# Reshaping a nanobody's interface with acylphosphatase

The target is acylphosphatase from *Helicobacter himalayensis*: MNQAQKIEEQYMQEQTQKNTQNKELIKHFLIFGKVQGVGYRKYAKYKADQIGVFGSAQNLNDGSVEVWAQGSEKLLKKYLIFLKRGSERAVVERVQEVKRIEVKKIETQSQPQKRFEKFTIIK

The starting nanobody, numbered sequentially along its chain, is: QVQLVESGGGLVQAGGSLRLSCAASGSTSSIYIMGWYRQAPGKQRELVAVIYGEGGTKYADSVEGRSTISSDNAKNTVYLQLSSLKPEDTAVYYCNAGAYNPLYPGGRNDYWGQGTQVTVSS

The two are predicted to dock like this:
């Protein structure tokens, strides 16, 4: 009985890890255009909640909206279509996946992946 | 932590040019936006120019055609070249960098320099 429980728990943990690694991506976008003060962040949250995408949306100082989006590749492709369309009053000129300003090569270590548990508007 | 150091401000005659520099140091690996903002006395801080990680740029209407933002090969330094300067360009110019922590996506850290004074005399 203890041994059977232990085996079952280990199996469920392994399946959860496999599903997580195989199904979910985190993407980082900047949204350019007339996208602040036009309901874009509320629109982005509404669409994310409808299809099960987690993440966040935030207005940036340069007038863009920053969006983090977590979900399967298939869901994120669908979500990207919504991001490009935008809210009714928005004029979306470009959606850009973020690229870092490369400053140096860094030694990398395996790091825990932080996950979103909902879609949040960051004020 | 990211530290930003501006240089290149000063007094210049109308019609002249200046080159502002902003050197970034510290934990710079997650910087994805750098740019320049300015604040004149009694006014709100406003965008001047930004540069993104993919090389794209954006300029405020008031300086478009008279300014160029660029980065050097090290990519830790961003420059703002200002030309055809006008007295209304007089302001404190601030460098800004946006960075995120790769361990906690969804968090944005804004870093600002101390500012450099640009004064354009008639």
């Amino acid at each position: 009985m203890n041994q059977a429980q232990k085996i079952e728990e280990q199996y469920m943990q392994e399946q959860t890890q496999k599903n997580t690694q195989n199904k979910e991506l985190i993407k980082h976008f900047l949204i350019f255009g007339k996208v602040q003060g036009v309901g874009y962040r509320k629109y982005a949250k509404y669409k994310a909640d409808q299809i099960g995408v987690f993440g966040s949306a935030q207005n940036l100082n340069d007038g863009s909206v920053e969006v983090w989006a977590q979900g399967s590749e298939k869901l994120l492709k669908k979500y990207l279509i919504f991001l490009k369309r935008g809210s009714e009053r928005a004029v979306v000129e470009r959606v850009q996946e973020v690229k870092r300003i490369e400053v140096k090569k860094i030694e990398t270590q395996s790091q825990p992946q932080k996950r979103f548990e909902k879609f949040t508007i960051i004020k | 932590q990211v530290q930003l150091v501006e240089s290149g401000g000063g007094l210049v005659q109308a019609g002249g040019s200046l080159r502002l520099s902003c050197a970034a140091s510290g934990s710079t690996s997650s910087i994805y936006i750098m740019g320049w903002y300015r604040q004149a006395p009694g006014k709100q801080r406003e965008l001047v120019a930004v540069i993104y990680g993919e090389g794209g740029t954006k300029y405020a209407d008031s300086v478009e055609g008279r300014s160029t933002i660029s980065s050097d090969n090290a990519k830790n330094t961003v420059y703002l070249q200002l030309s055809s300067l006008k007295p209304e360009d007089t302001a404190v110019y601030y460098c800004n960098a946006g960075a995120y922590n790769p361990l906690y996506p969804g968090g944005r850290n804004d870093y600002w320099g101390q500012g450099t004074q640009v004064t354009v005399s008639s």

Every structure and binding outcome here is a computed prediction, not a measurement.

## The CDR loops at the target surface

Trial 1 changes G to M at position 106 and D to W at position 110, both in the nanobody's CDR3, and is predicted to weaken binding sharply. G106 originally grazes target W68 and F116, while D110 hydrogen-bonds to target N61. The variant has no reliable pose, perhaps because of added bulk or the lost bond.

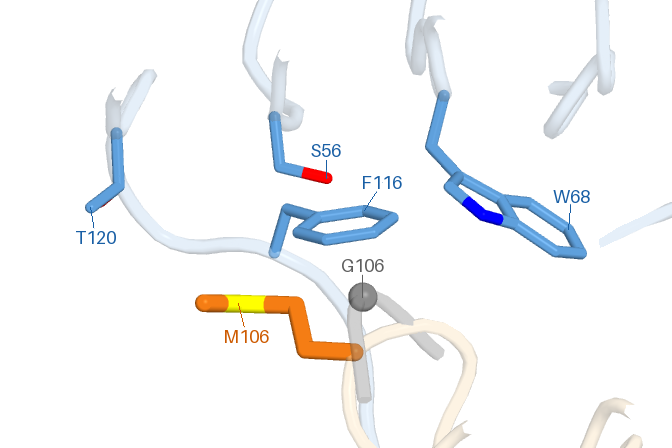
G to M at position 106 near target W68 and F116, with the old residue gray, the new orange and the target blue. Dashes in these pictures mark polar contacts in a single prediction; the text goes by what most predictions agree on, which may be fewer bonds.

Trial 2 pairs S to P at position 30 in CDR1 with G to A at position 53 in CDR2. It scores far below the current lead, still the starting design. S30 lightly touches target R100, and G53 skims target K99, R100 and I101. Both mutations restrict the backbone, which may explain why no convincing complex emerges.

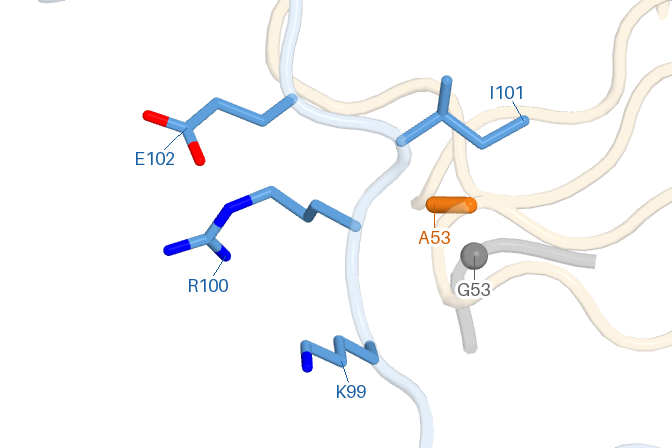
G to A at position 53, overlaid on the earlier pose beside target K99, R100 and I101.

Trial 3, L to Y at position 103 in CDR3, is predicted to be neutral and is not kept. Leucine brushes target Q111 and K114, whereas tyrosine rests against Q111. Meanwhile, nanobody Y37 loses its hydrogen bond to the target's D62 backbone, possibly offsetting that gain.

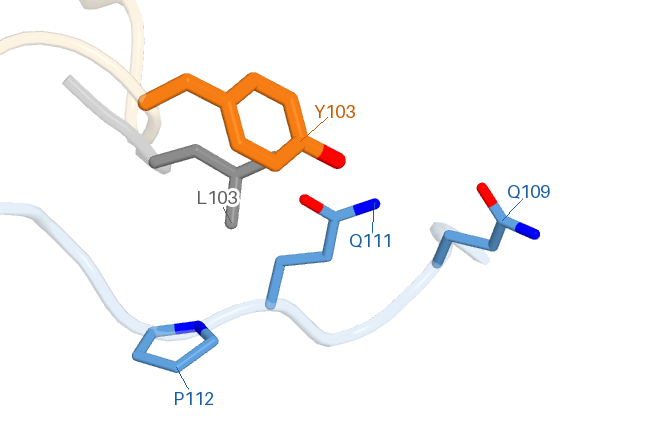
L to Y at position 103 near target Q111 and P112.

In trial 4, G to D at position 53 is expected to hurt badly. An acid might seem suited to nearby target K99 and R100, yet glycine's light contacts give way to an uncertain pose. Space or backbone flexibility may matter more here than charge.

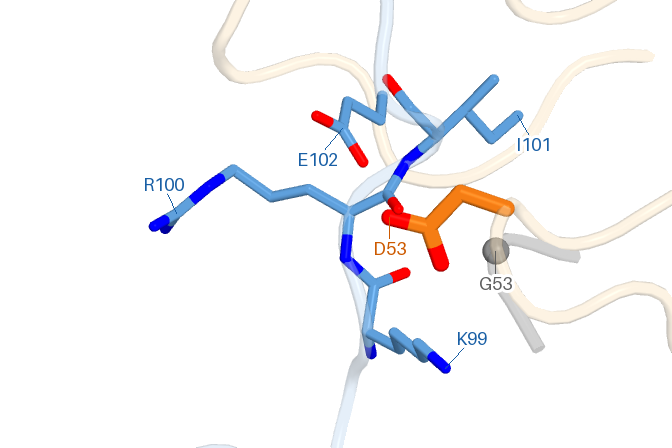
G to D at position 53, overlaid on the earlier pose beside target K99 and R100.

Trial 5 changes Y to E at position 104 in CDR3 and is predicted to diminish binding greatly. Tyrosine lies against target K114, while the glutamate variant cannot be placed reliably. A possible salt bridge seems a poor substitute for a ring against lysine's long side chain.

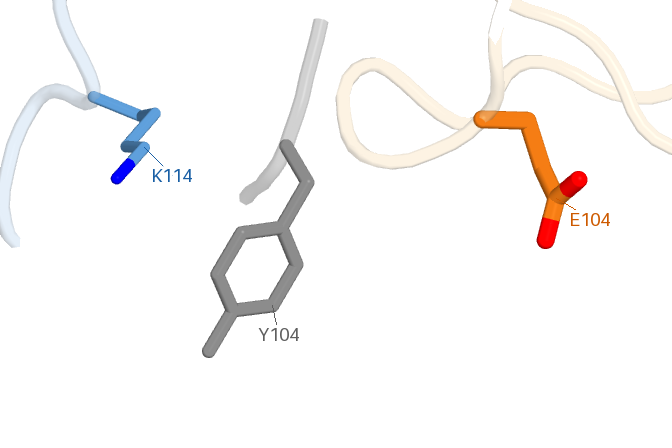
Y to E at position 104, overlaid on the earlier pose beside target K114.

Trial 6 combines Y to I at position 100 with L to Y at position 103 and is predicted to strengthen binding. In CDR3, Y100 contacts target W68 and R100; isoleucine keeps W68 and trades R100 for H28. Y103 only grazes target K114. Since Y103 alone looks neutral, a compact hydrophobe fitting beside W68 is the likelier explanation, although the mutations could cooperate. Both enter the current lead.

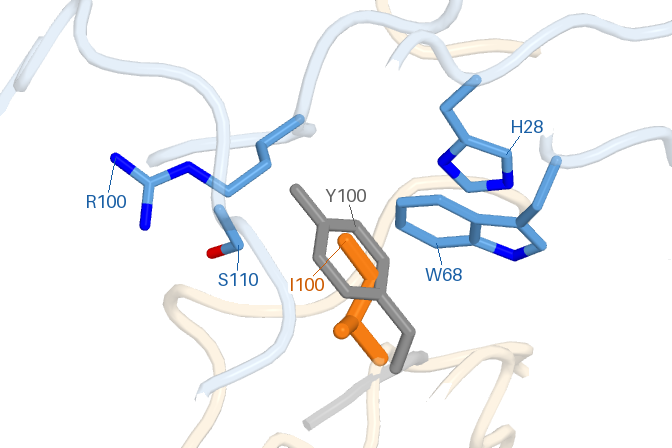
Y to I at position 100 near target H28, W68 and R100.

## The target's strands and neighboring loops

Trial 7 makes G to S at position 53 and reverts I to Y at position 100, scoring far below the current lead. No dependable pose remains. The reversion removes the isoleucine that meets target H28 and W68, and serine may crowd the target's K99–I101 stretch, but their effects cannot be separated.

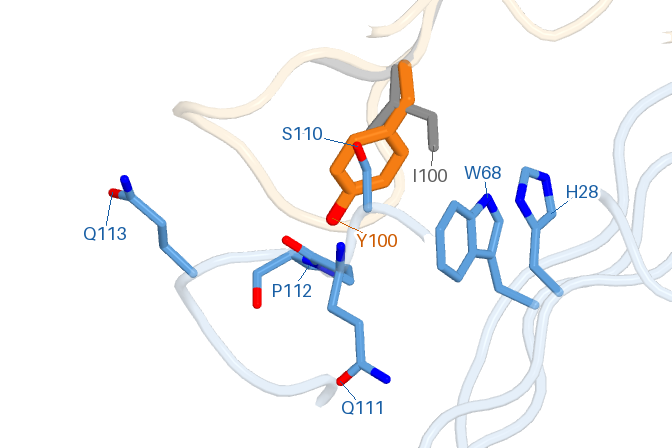
I to Y at position 100, overlaid on the earlier pose beside target H28 and W68.

Trial 8, I to N at position 31 with I to V at position 33, is predicted to be strongly deleterious. In CDR1, I31 packs against target I101 and hydrogen-bonds with it backbone to backbone, while I33 meets target L30. The variant's placement is uncertain, plausibly because both mutations remove hydrophobic surface.

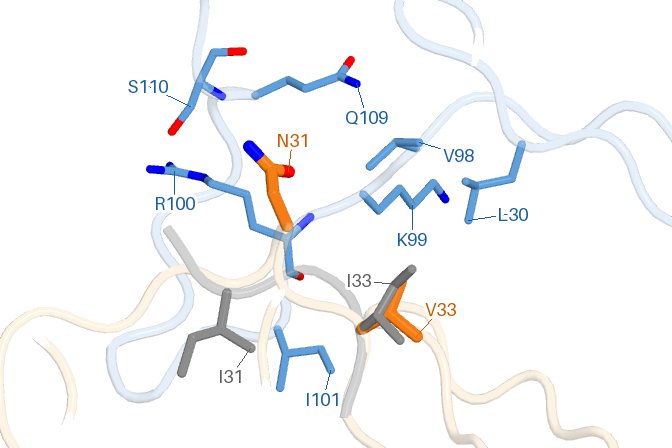
I to N at position 31 and I to V at position 33, overlaid on the earlier pose near target L30 and I101.

Trial 9 changes Y to N at position 52 and Y to L at position 103, and is expected to hurt severely. CDR2's Y52 lies against target L30, F32 and D62 and hydrogen-bonds to D62, whereas Y103 scarcely reaches target K114. Losing the Y52 ring is the likelier cause, but a double mutant without a trustworthy pose cannot settle that.

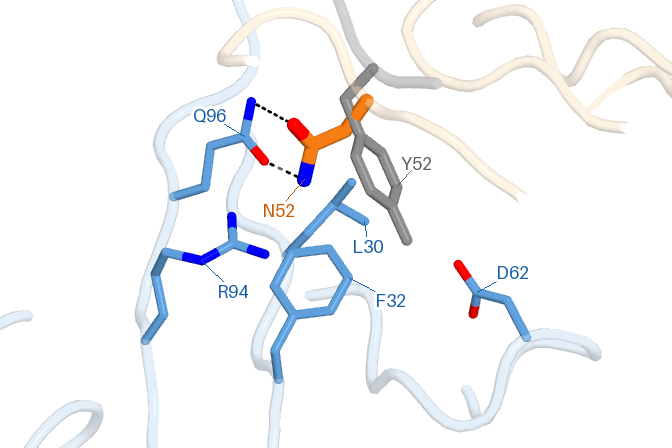
Y to N at position 52 near target L30, F32 and D62.

In trial 10, G to Y at position 53 and P to T at position 102 are predicted to weaken binding greatly. G53 skims target K99–I101, and CDR3's P102 brushes target P112 and Q113. Crowding in CDR2 or a looser CDR3 could explain why the variant finds no clear pose.

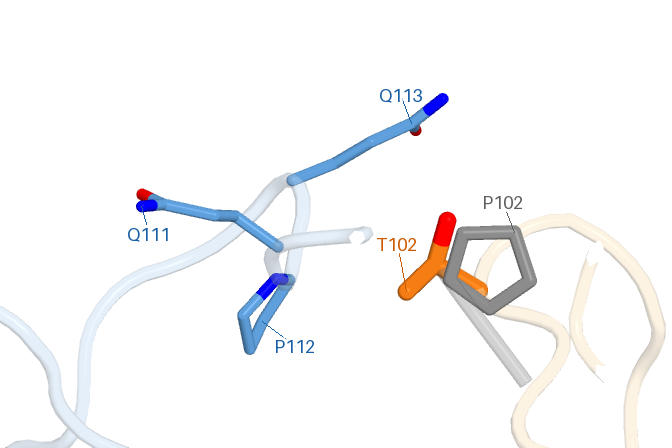
P to T at position 102, overlaid on the earlier pose beside target P112 and Q113.

Trial 11, P to I at position 105 in CDR3, scores far below the current lead. Proline nestles against target K114, R115 and F116, but isoleucine yields no credible complex. Both are hydrophobic, so proline's shape or backbone constraint probably matters.

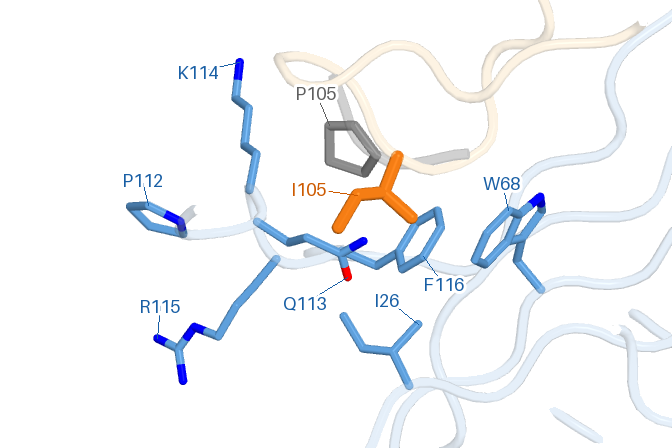
P to I at position 105 near target K114, R115 and F116.

Trial 12 changes E to V at position 54 in CDR2 and is predicted to diminish binding sharply. Valine keeps contact with target Q96 and adds V98, but forfeits glutamate's salt bridge to target R94. Nanobody Y104 and P105 gain packing, while I31, I33 and I100 lose some. The new contacts apparently cannot repay these losses.

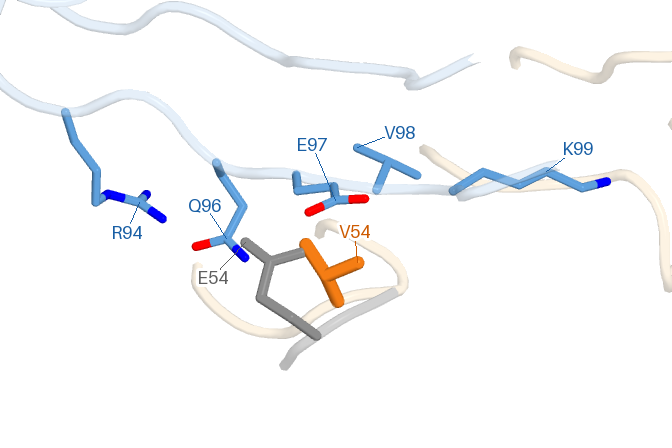
E to V at position 54 near target R94, Q96 and V98.

Trial 13 combines S to T at position 30 with P to I at position 105 and is predicted to be highly deleterious. Threonine, like serine, only grazes target R100. Isoleucine meets target I26 instead of K114–F116, and nanobody I31 and Y52 lose packing against target I101 and D62, respectively. Given trial 11, losing proline is the probable cause.

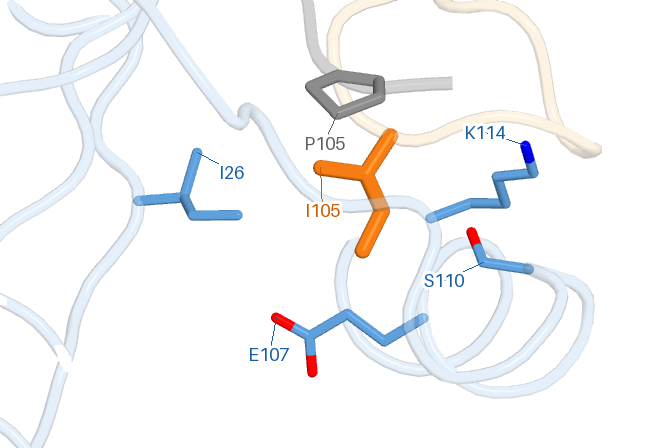
P to I at position 105 near target I26 and K114, with the earlier nanobody overlaid on the new pose.

## Along CDR3

Trial 14, G to P at position 106 with R to W at position 108, is expected to hurt greatly. G106 brushes target W68 and F116, and R108 leans on target L60. The variant cannot be positioned with confidence; a stiffened loop, a bulky ring or the lost charge could each contribute.

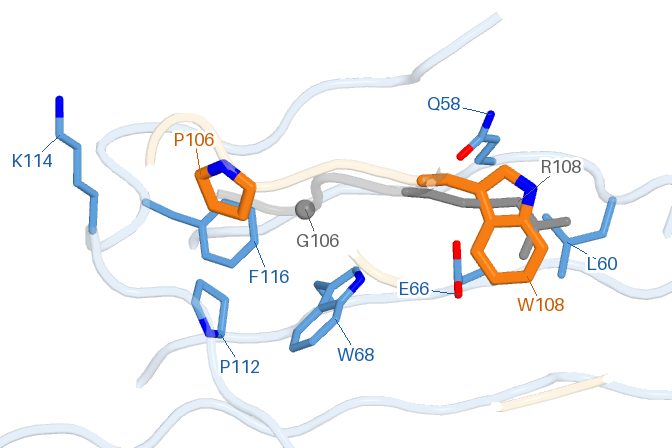
G to P at position 106 and R to W at position 108, overlaid on the earlier pose near target L60, W68 and F116.

Trial 15 changes G to Y at position 98 and is predicted to boost binding. Glycine makes no lasting target contact, whereas tyrosine packs against target L60 and hydrogen-bonds to both the backbone and side chain of target N61. A ring with a polar tip seems well matched to these neighbors. Nanobody P105 gains target W68 but loses K114 and R115, and nanobody I31 loses packing against target I101. Y98 joins the current lead.

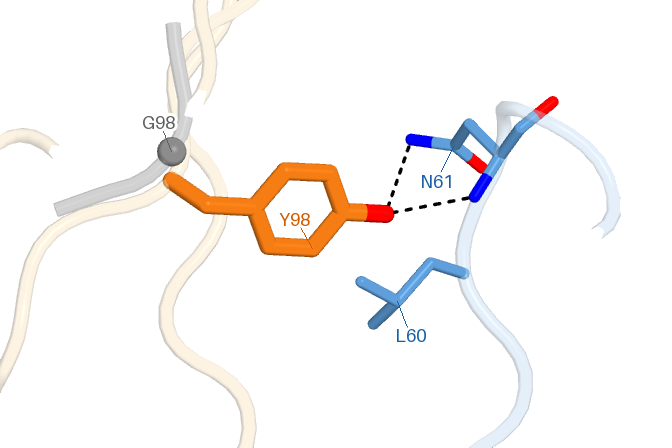
G to Y at position 98 near target L60 and N61.

In trial 16, Y to H at position 103 scores about level with the current lead and is not kept. Tyrosine lightly touches target Q113 and K114, and histidine only Q113, suggesting that little depends on this side chain.

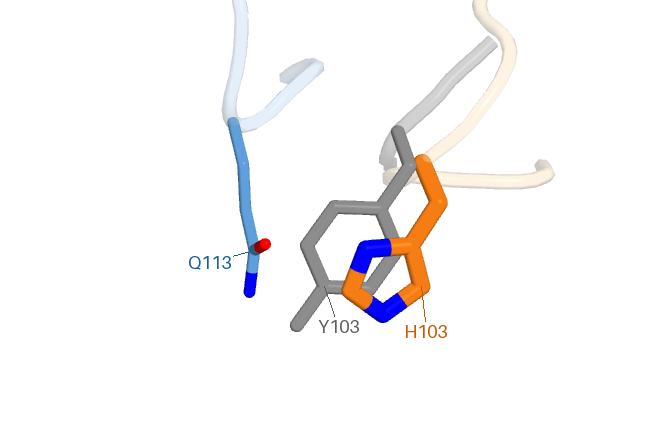
Y to H at position 103 near target Q113.

## The whole interface

The best design carries G to Y at position 98, Y to I at position 100 and L to Y at position 103. It scores far above the start, with a confidently modeled interface.

Its sequence is: QVQLVESGGGLVQAGGSLRLSCAASGSTSSIYIMGWYRQAPGKQRELVAVIYGEGGTKYADSVEGRSTISSDNAKNTVYLQLSSLKPEDTAVYYCNAYAINPYYPGGRNDYWGQGTQVTVSS

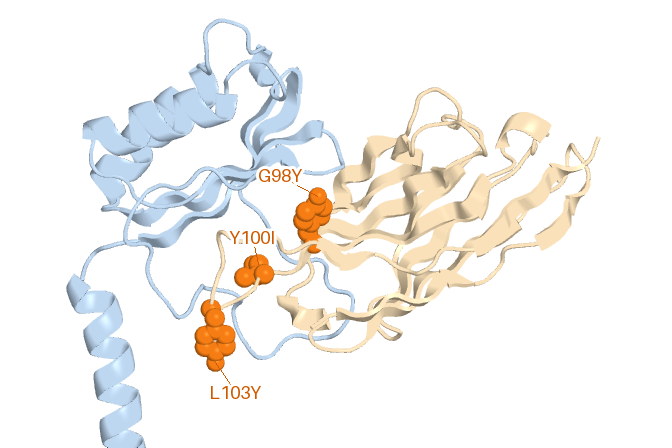
The final complex, with the target pale blue, the nanobody pale orange and its changed side chains as orange spheres.

In CDR3, the predictions favor tyrosine at position 98 against target L60 and N61, proline at 105 against target W68 and F116, and probably a compact hydrophobe at 100 beside W68. Position 103 tolerates leucine, tyrosine or histidine.

In CDR2, they favor glutamate at 54 for target R94 and glycine at 53, though only aspartate is tested there alone. Paired mutations more tentatively support tyrosine at 52 for target L30, F32 and D62, and isoleucines at CDR1 positions 31 and 33.

Untested nanobody residues also carry the modeled interface. Y32 meets target H28, E66 and V98, M34 meets target I101, framework Y37, L47 and K58 engage target N61–D62, and N73, A74 and N76 lie along target E102–K104.

The predictions argue against enlarging position 53, replacing P105 with isoleucine, trading the E54 salt bridge for hydrophobic contact, or adding an acid merely because a target lysine is near. They favor filling unused space with a side chain that suits both its nonpolar and polar neighbors.